User: How does this nanobody sit on its target, 5-hydroxyisourate hydrolase from Chironomini midges?

Target: MSNKLPLSTHVLDTTVGQPGKNMKIKLFKSKDNYWASSSTSFVTDENGRFGEFLKIDDEVCGTYKLKFEVEEYFKSQEKECLYPFVEIVFKISSSNEHYHIPLIITPYSYSTYRGS

Starting nanobody: EVQLLESGGGLVQPGGSLRLSCAASGRTFGFFRMAWFRQAPGKERELVSEIYDDGITDYADSVKGRFTISRDNSKNTLYLQMNSLKPEDTAVYYCNALLLVNLKIFEYWGQGTLVTVSS

Modelled complex:
């Protein structure tokens, strides 16, 4: 029970099969069909991972959006990218589950799924 | 506590222009999603325009091309430039802010400023 944090991600850059490290991510929570922006900006670690978006809290359920700054990421590698950013909208429906929302990215494609 | 104060409302002829301002207190203005709402007599409050901390904007269809939302984070101020005003734009205009802190959404409203468009 050492890891109870509600939300994590993993960015995999499948262009070269490497972690998407140092990628900036913004978190949003929905209110009445509008987005409230987090005052905190997040960055993936050397393994392309981040898991400290949200604290354990009774109010964790809701609709969230992660905004991945993929263009800036590829620009740092002198690569052009089709996407200015990638946004993934998802629901957290249980306060006692972990939600893993990975991003698999190249300059011209991306995918996501619910992981574990 | 964040406080929002609107100004710039008034009486204007159809086809005229007004610029609304919303001064915000506090150090977190640059992180807010800011918006203008309006409420006409006998109608529900509706979104007019919004602007996010990264500058992305959106507009209600009824005001697209006529209204421009902007923000100046150094002055903690939100603006709405309203051009080509119509009688249908008559309403009380409200400044609104949303911020996410530790899973809680904080929402702030101004007291409103009246805009009247009539000849």
């Amino acid at each position: 029970m050492s890891n109870k944090l509600p939300l994590s991600t993993h960015v995999l850059d499948t262009t070269v099969g490497q972690p998407g490290k140092n990628m900036k991510i913004k978190l949003f929570k929905s209110k009445d069909n509008y987005w409230a922006s987090s005052s905190t900006s997040f960055v993936t670690d050397e393994n392309g991972r981040f898991g400290e978006f949200l604290k354990i809290d009774d109010e964790v359920c809701g609709t969230y959006k992660l905004k991945f700054e993929v263009e800036e990421y590829f620009k740092s590698q002198e690569k052009e990218c089709l996407y200015p950013f990638v946004e993934i909208v998802f629901k957290i429906s249980s306060s006692n589950e972990h939600y893993h929302i990975p991003l698999i990215i190249t300059p011209y494609s991306y995918s996501t799924y619910r992981g574990s | 506590e964040v406080q929002l104060l609107e100004s710039g409302g008034g009486l204007v002829q159809p086809g005229g222009s007004l610029r609304l301002s919303c001064a915000a207190s506090g150090r977190t203005f640059g992180f807010f999603r800011m918006a203008w709402f309006r409420q006409a007599p006998g109608k529900e409050r509706e979104l007019v325009s919004e602007i996010y901390d990264d500058g992305i904007t959106d507009y209600a269809d009824s005001v697209k091309g006529r209204f421009t939302i902007s923000r100046d984070n150094s002055k903690n101020t939100l603006y709405l430039q309203m051009n080509s005003l119509k009688p249908e734009d008559t309403a009380v205009y409200y400044c609104n802010a949303l911020l996410l802190v530790n899973l809680k959404i904080f929402e702030y409203w101004g007291q409103g400023t009246l805009v009247t468009v009539s000849s």

Expert: All structures and binding effects here are computed, with none measured. Numbering runs sequentially along each chain, not by an antibody scheme.

The binder's CDR3 lies along the target's strands, with its Leu100 against target Leu27, Phe28, Lys29, Ala36 and Ser38. In CDR2, binder Asp53 and Asp54 form salt bridges with target Lys26 and Lys67. Binder Arg33, Phe37 and Leu47 gather around target Tyr34.

User: What does changing binder arginine 33 to tyrosine do?

Expert: Predicted binding is much weaker. This CDR1 arginine rests against target Tyr34, and the candidate has no reliable pose to show what a ring would do there. The starting design remains the current lead.

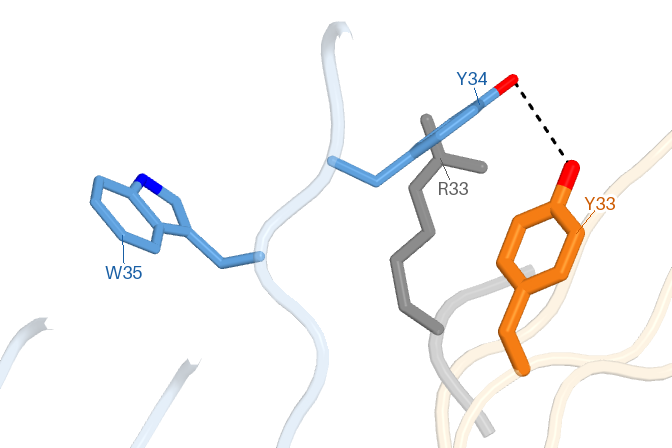
Arginine 33 to tyrosine near target Tyr34 and Trp35, with the old side chain gray, the new one orange and target residues blue. The close-ups each come from a single predicted structure, whose polar contacts are dashed; the description keeps to bonds found in a majority of the models.

User: And tyrosine 52 to asparagine, with lysine 104 to alanine?

Expert: The pair is predicted to be harmful. In CDR2, Tyr52 covers target Phe28 and Trp35 and hydrogen-bonds to the latter's backbone, while Lys104 in CDR3 touches target Glu59. Smaller side chains may sacrifice that packing, but the candidate's placement is uncertain.

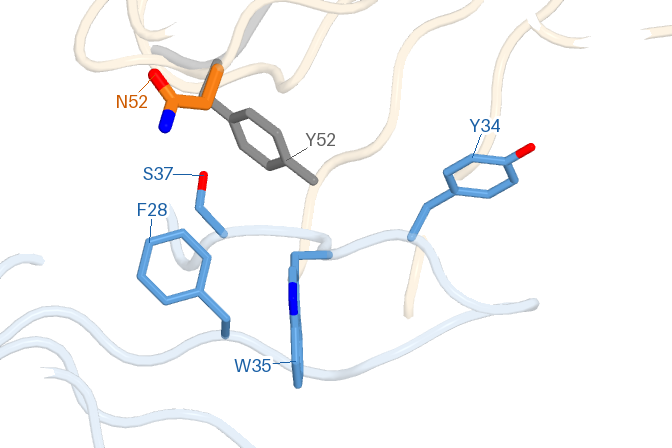
Tyrosine 52 to asparagine beside target Phe28 and Trp35.

User: What about aspartate 54 to glutamate plus leucine 99 to phenylalanine?

Expert: This candidate is far less likely to bind, by the model. Binder Asp54 pairs with target Lys67, and Leu99 in CDR3 leans on target Ser39. Glutamate keeps the charge but reaches farther, and phenylalanine adds bulk. Without a dependable pose, neither can be singled out.

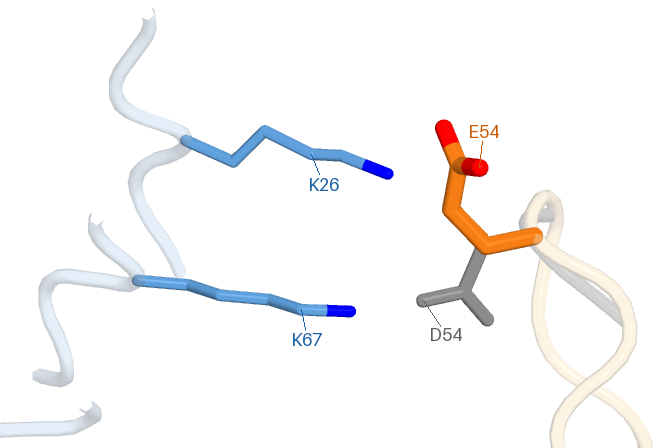
Aspartate 54 to glutamate, overlaid on the earlier pose near target Lys26 and Lys67.

User: How does leucine 103 to glutamine fare?

Expert: Predicted binding is much stronger, and this becomes the current lead. The CDR3 leucine lay against target Leu54, Asp57, Val60 and Tyr64. Glutamine gives up Tyr64 but keeps the others and the backbone hydrogen bond to target Lys29. It also reaches target Lys55 and Glu59, hydrogen-bonding to the Lys55 backbone and to Asp57. An amide probably suits this charged loop because it can satisfy polar groups that leucine only covers.

Elsewhere, binder Asn102 meets target Lys55 and binder Leu100 packs against target Ser37, while binder Ile56 leaves target Phe85.

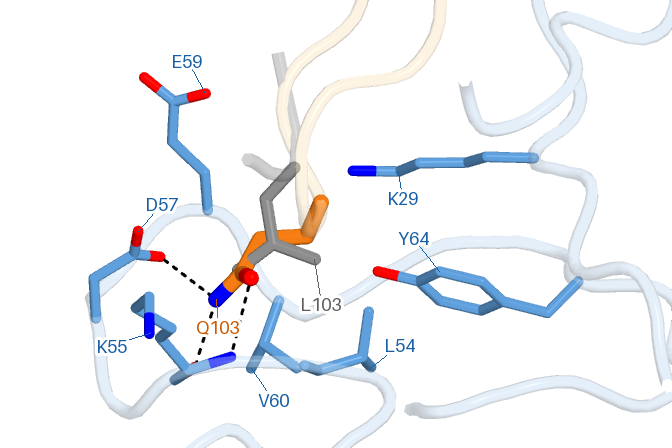
Leucine 103 to glutamine among target Leu54, Lys55, Asp57, Glu59 and Val60.

User: With Gln103 in place, what does arginine 33 to tyrosine do?

Expert: It is predicted to be deleterious here too. Tyrosine touches target Tyr34 just as arginine does, so the contacts leave the loss unexplained.

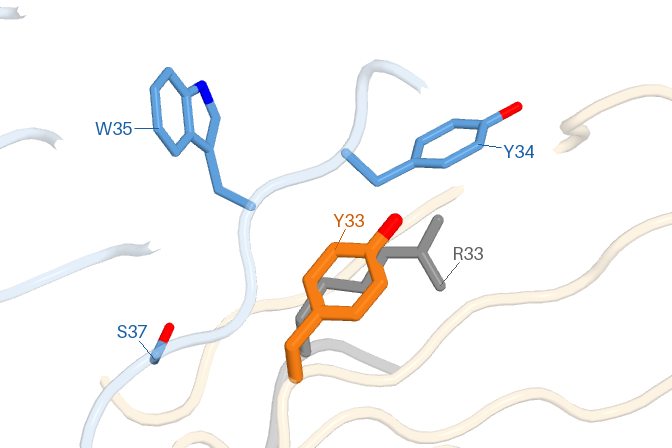
Arginine 33 to tyrosine beside target Tyr34, Trp35 and Ser37.

User: Suppose we change leucine 99 to isoleucine and isoleucine 105 to phenylalanine?

Expert: Together they are predicted to be very harmful. Binder residue 99 loses its hold on target Ser39. In CDR3, Phe105 keeps isoleucine's contacts with target Lys29, Lys31 and Ala36 and adds Ser30, but the whole pose shifts. Binder Phe32 settles onto target Tyr34, Trp35 and Ala36, while binder Arg33 and Phe37 leave Tyr34 and binder Phe31 leaves Ser39. The new packing apparently fails to repay those losses.

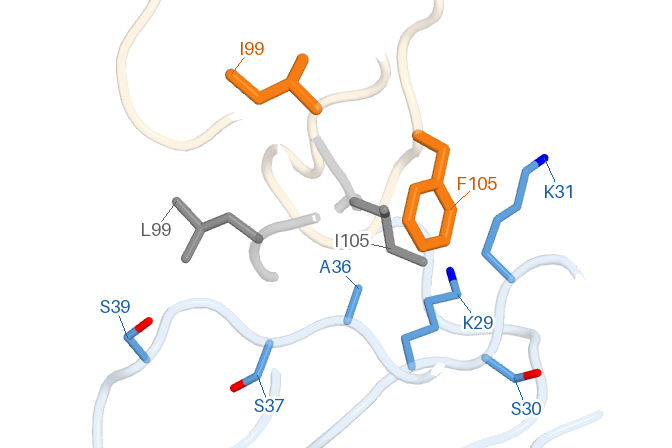
Isoleucine 105 to phenylalanine and leucine 99 to isoleucine near target Lys29, Lys31, Ala36 and Ser39.

User: What about leucine 100 to isoleucine?

Expert: Predicted binding becomes far weaker. In the current lead, Leu100 nestles between target residues 27 to 29 and 36 to 38, and its backbone hydrogen-bonds to that of target Ser37 and Ser39. The candidate finds no convincing pose. Isoleucine is the same size but branches closer to the backbone, so shape may be what matters.

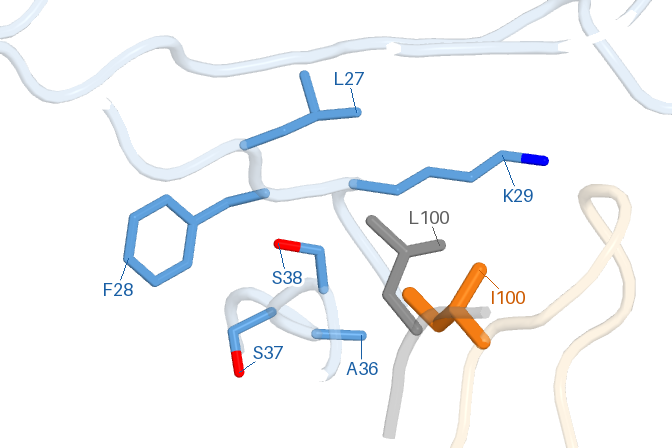
Leucine 100 to isoleucine among target Leu27, Phe28, Ala36 and Ser37.

User: And leucine 100 to valine?

Expert: That is predicted to be strongly deleterious, again with no trustworthy pose. Valine shares isoleucine's early branch and is shorter, so it may not reach where leucine does, around target Leu27 and Phe28. Being hydrophobic seems insufficient here.

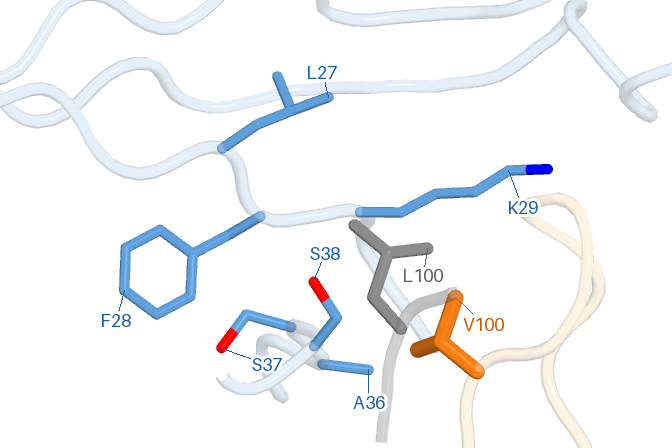
Leucine 100 to valine among target Leu27, Phe28, Ala36 and Ser37.

User: How about aspartate 54 to tyrosine with leucine 98 to arginine?

Expert: By the model, binding is much less likely. Tyrosine cannot form the salt bridge to target Lys67, and arginine brings positive charge to a CDR3 position that rests on target Lys31 and Ala36. Either could hurt, though the placement is too uncertain to tell.

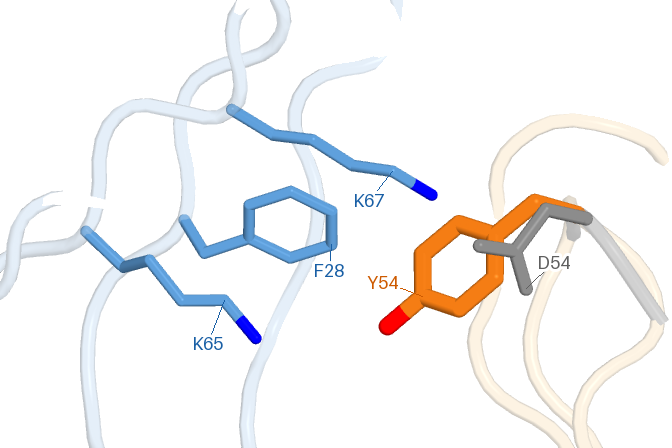
Aspartate 54 to tyrosine, overlaid on the earlier pose near target Phe28, Lys65 and Lys67.

User: What happens with phenylalanine 32 to isoleucine and leucine 100 to proline?

Expert: The combination is predicted to be very harmful, and no clear pose emerges. Phe32 in CDR1 only grazes target Ser37, whereas binder Leu100 is central. Proline lacks a backbone NH and could disrupt the pairing with target Ser37 and Ser39, although this candidate does not isolate it.

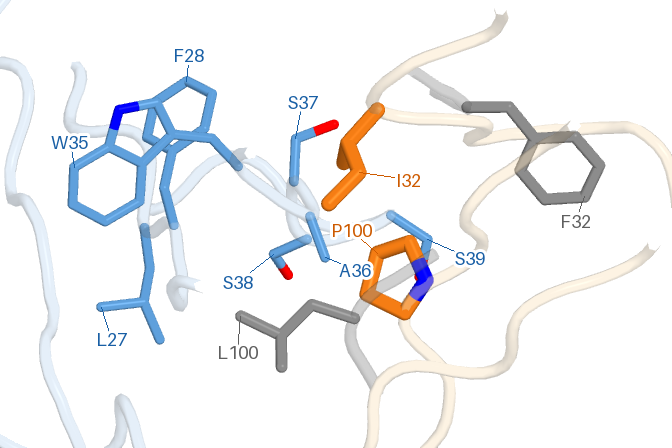
Leucine 100 to proline and phenylalanine 32 to isoleucine, overlaid on the earlier pose near target Phe28, Ser37 and Ser39.

User: And aspartate 54 to phenylalanine, plus asparagine 102 to leucine?

Expert: Predicted binding is far weaker. Binder Asp54 faces target Lys67, and Asn102 in CDR3 touches target Lys55. Putting greasy groups beside both lysines plausibly costs polar interactions, but there is no firm pose to confirm it.

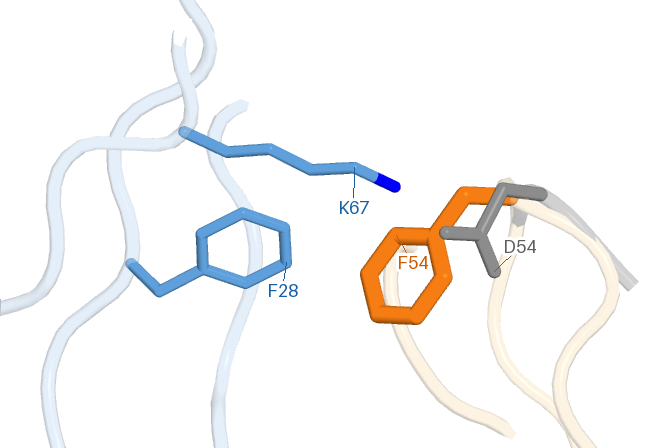
Aspartate 54 to phenylalanine, overlaid on the earlier pose near target Phe28 and Lys67.

User: What about lysine 104 to arginine with glutamate 107 to methionine?

Expert: These CDR3 substitutions are predicted to be highly deleterious together. Arginine preserves the positive charge near target Glu59, but methionine cannot keep the salt bridge to target Lys31. That is a possible cause, unconfirmed because the candidate cannot be placed reliably.

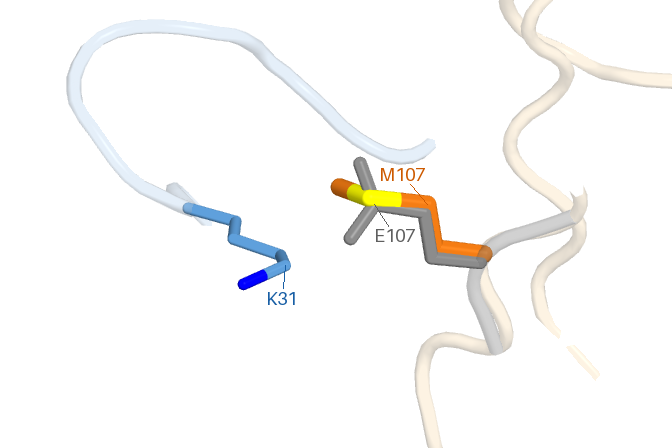
Glutamate 107 to methionine, overlaid on the earlier pose beside target Lys31.

User: How does leucine 98 to isoleucine compare?

Expert: It is less likely to bind than the current lead, by the model. Leucine touches target Lys31 and Ala36, while isoleucine keeps only Ala36. Leucine's shape may fill this space better.

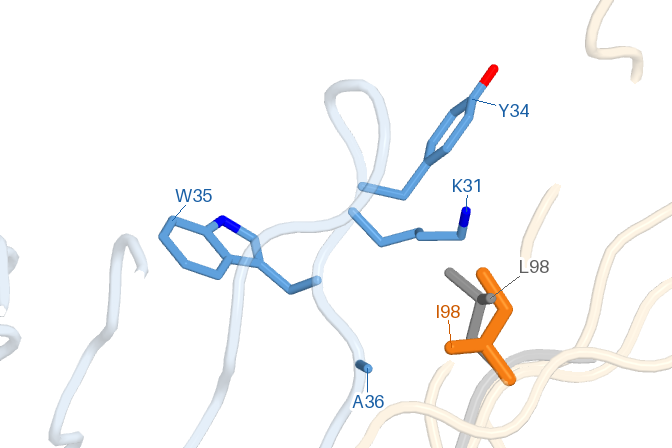
Leucine 98 to isoleucine near target Lys31, Tyr34 and Ala36.

User: And leucine 98 to glycine with leucine 99 to isoleucine?

Expert: Predicted binding is much weaker. Ile99 still meets target Ser39, but Gly98 makes no lasting contact. Framework Phe37 and Leu47 also lose target Tyr34, although binder Glu107 gains a hydrogen bond to it. Removing a side chain may loosen this region, but the two substitutions cannot be separated.

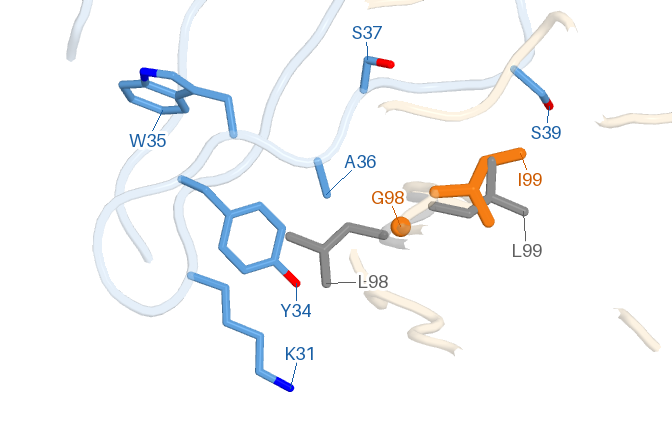
Leucine 98 to glycine and leucine 99 to isoleucine near target Tyr34, Ala36 and Ser39.

User: What does leucine 99 to glutamine do?

Expert: It is predicted to be neutral, so the current lead stays. Leucine packs against target Ser39, whereas glutamine only brushes target Ala36, Ser37 and Ser39. That hydrophobic contact therefore seems dispensable.

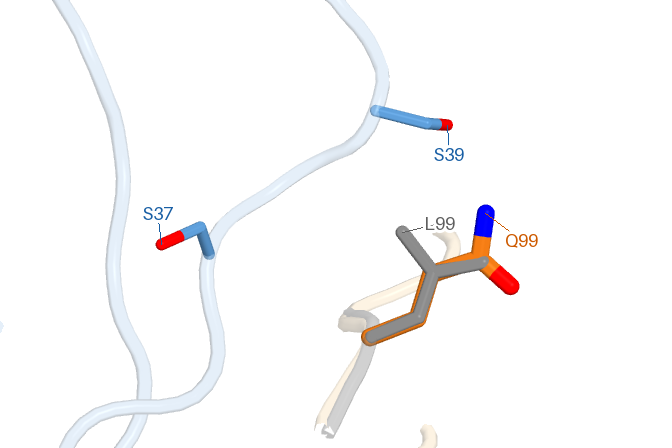
Leucine 99 to glutamine beside target Ser37 and Ser39.

User: What about glutamine 103 to tyrosine?

Expert: The substitution is predicted to be harmless but no improvement, so Gln103 stays. Tyrosine retains the hydrogen bonds to target Lys29 and Asp57 and the packing on Glu59 and Val60, while losing Leu54 and Lys55. Binder Asn102 now bonds to the target's Lys55 backbone, and binder Lys104 leaves target Glu59. Glutamine and tyrosine can both hydrogen-bond to Asp57, which may be their shared advantage over leucine.

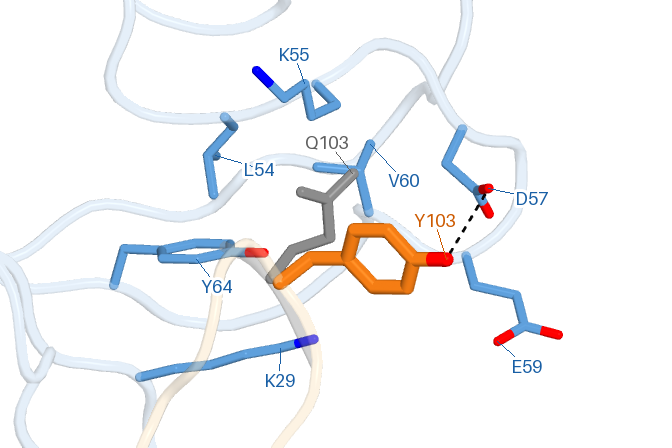
Glutamine 103 to tyrosine near target Lys55, Asp57, Glu59 and Val60.

User: And tyrosine 52 to methionine with aspartate 53 to glutamate?

Expert: This CDR2 pair is predicted to be beneficial and becomes the current lead. Met52 trades tyrosine's packing and hydrogen bond at target Trp35 for contact with target Phe28. Glu53 keeps the salt bridge to target Lys26, adds packing on Phe28 and Ser37, and hydrogen-bonds to Ser37. Flexible methionine may suit the aromatic ring, and glutamate's extra length may let it serve several partners, but the credit belongs to the pair.

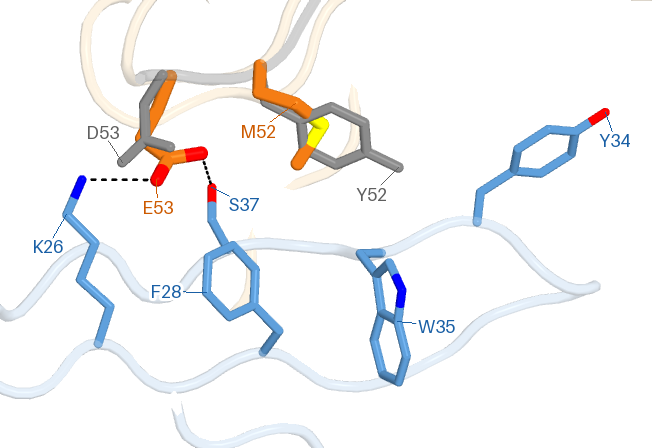
Tyrosine 52 to methionine and aspartate 53 to glutamate near target Lys26, Phe28, Trp35 and Ser37.

User: What about phenylalanine 31 to tryptophan with leucine 100 to isoleucine?

Expert: The model makes this candidate far less likely to bind, with no settled pose. Phe31 in CDR1 packs on target Ser39 and bonds through its backbone to target Ser37. Isoleucine at binder position 100 was already very costly alone, so little can be concluded about tryptophan.

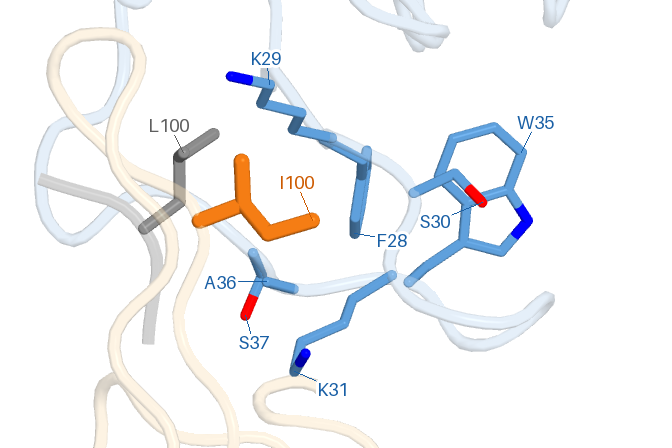
Leucine 100 to isoleucine, overlaid on the earlier pose near target Phe28, Lys29, Ala36 and Ser37.

User: And glutamate 53 to serine with leucine 99 to valine?

Expert: Predicted binding is weaker. Val99 still touches target Ser39, but Ser53 only skims target Ser37, losing the hydrogen bond there, the Phe28 packing and the Lys26 salt bridge. Those losses suggest that a long acidic side chain matters, though valine could contribute too.

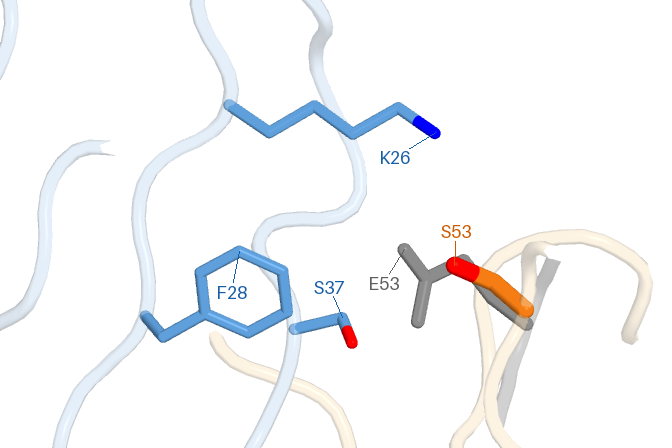
Glutamate 53 to serine near target Lys26, Phe28 and Ser37.

User: Which design is best overall?

Expert: It carries leucine 103 to glutamine, tyrosine 52 to methionine and aspartate 53 to glutamate. Its predicted binding is much stronger than the starting design's, and its interface is modelled with confidence.

Final nanobody: EVQLLESGGGLVQPGGSLRLSCAASGRTFGFFRMAWFRQAPGKERELVSEIMEDGITDYADSVKGRFTISRDNSKNTLYLQMNSLKPEDTAVYYCNALLLVNQKIFEYWGQGTLVTVSS

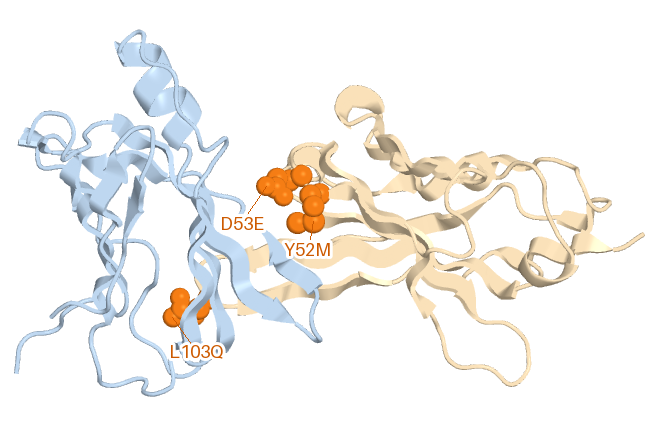
The final complex, with the target pale blue, the binder pale orange and the side chains that differ from the start as orange spheres.

User: So what does this target want from a binder?

Expert: The predictions favor leucine at binder position 100, fitted between the target's strands with its backbone paired to target Ser37 and Ser39. Position 103 does best with a hydrogen-bonding side chain, glutamine or tyrosine, facing target Asp57. Met52 and Glu53 work well together against target Phe28, with the glutamate also reaching Lys26 and Ser37.

They also favor keeping binder Asp54 and Glu107 opposite target Lys67 and Lys31, binder Leu98 and Ile105 over target Ala36, and binder Arg33, Phe37 and Leu47 around target Tyr34, although much of that evidence comes from paired substitutions or contacts alone. Position 99 tolerates glutamine.

They argue against isoleucine or valine at 100, isoleucine at 98 and tyrosine at 33 and, less directly, against removing the acids that face the target's lysines.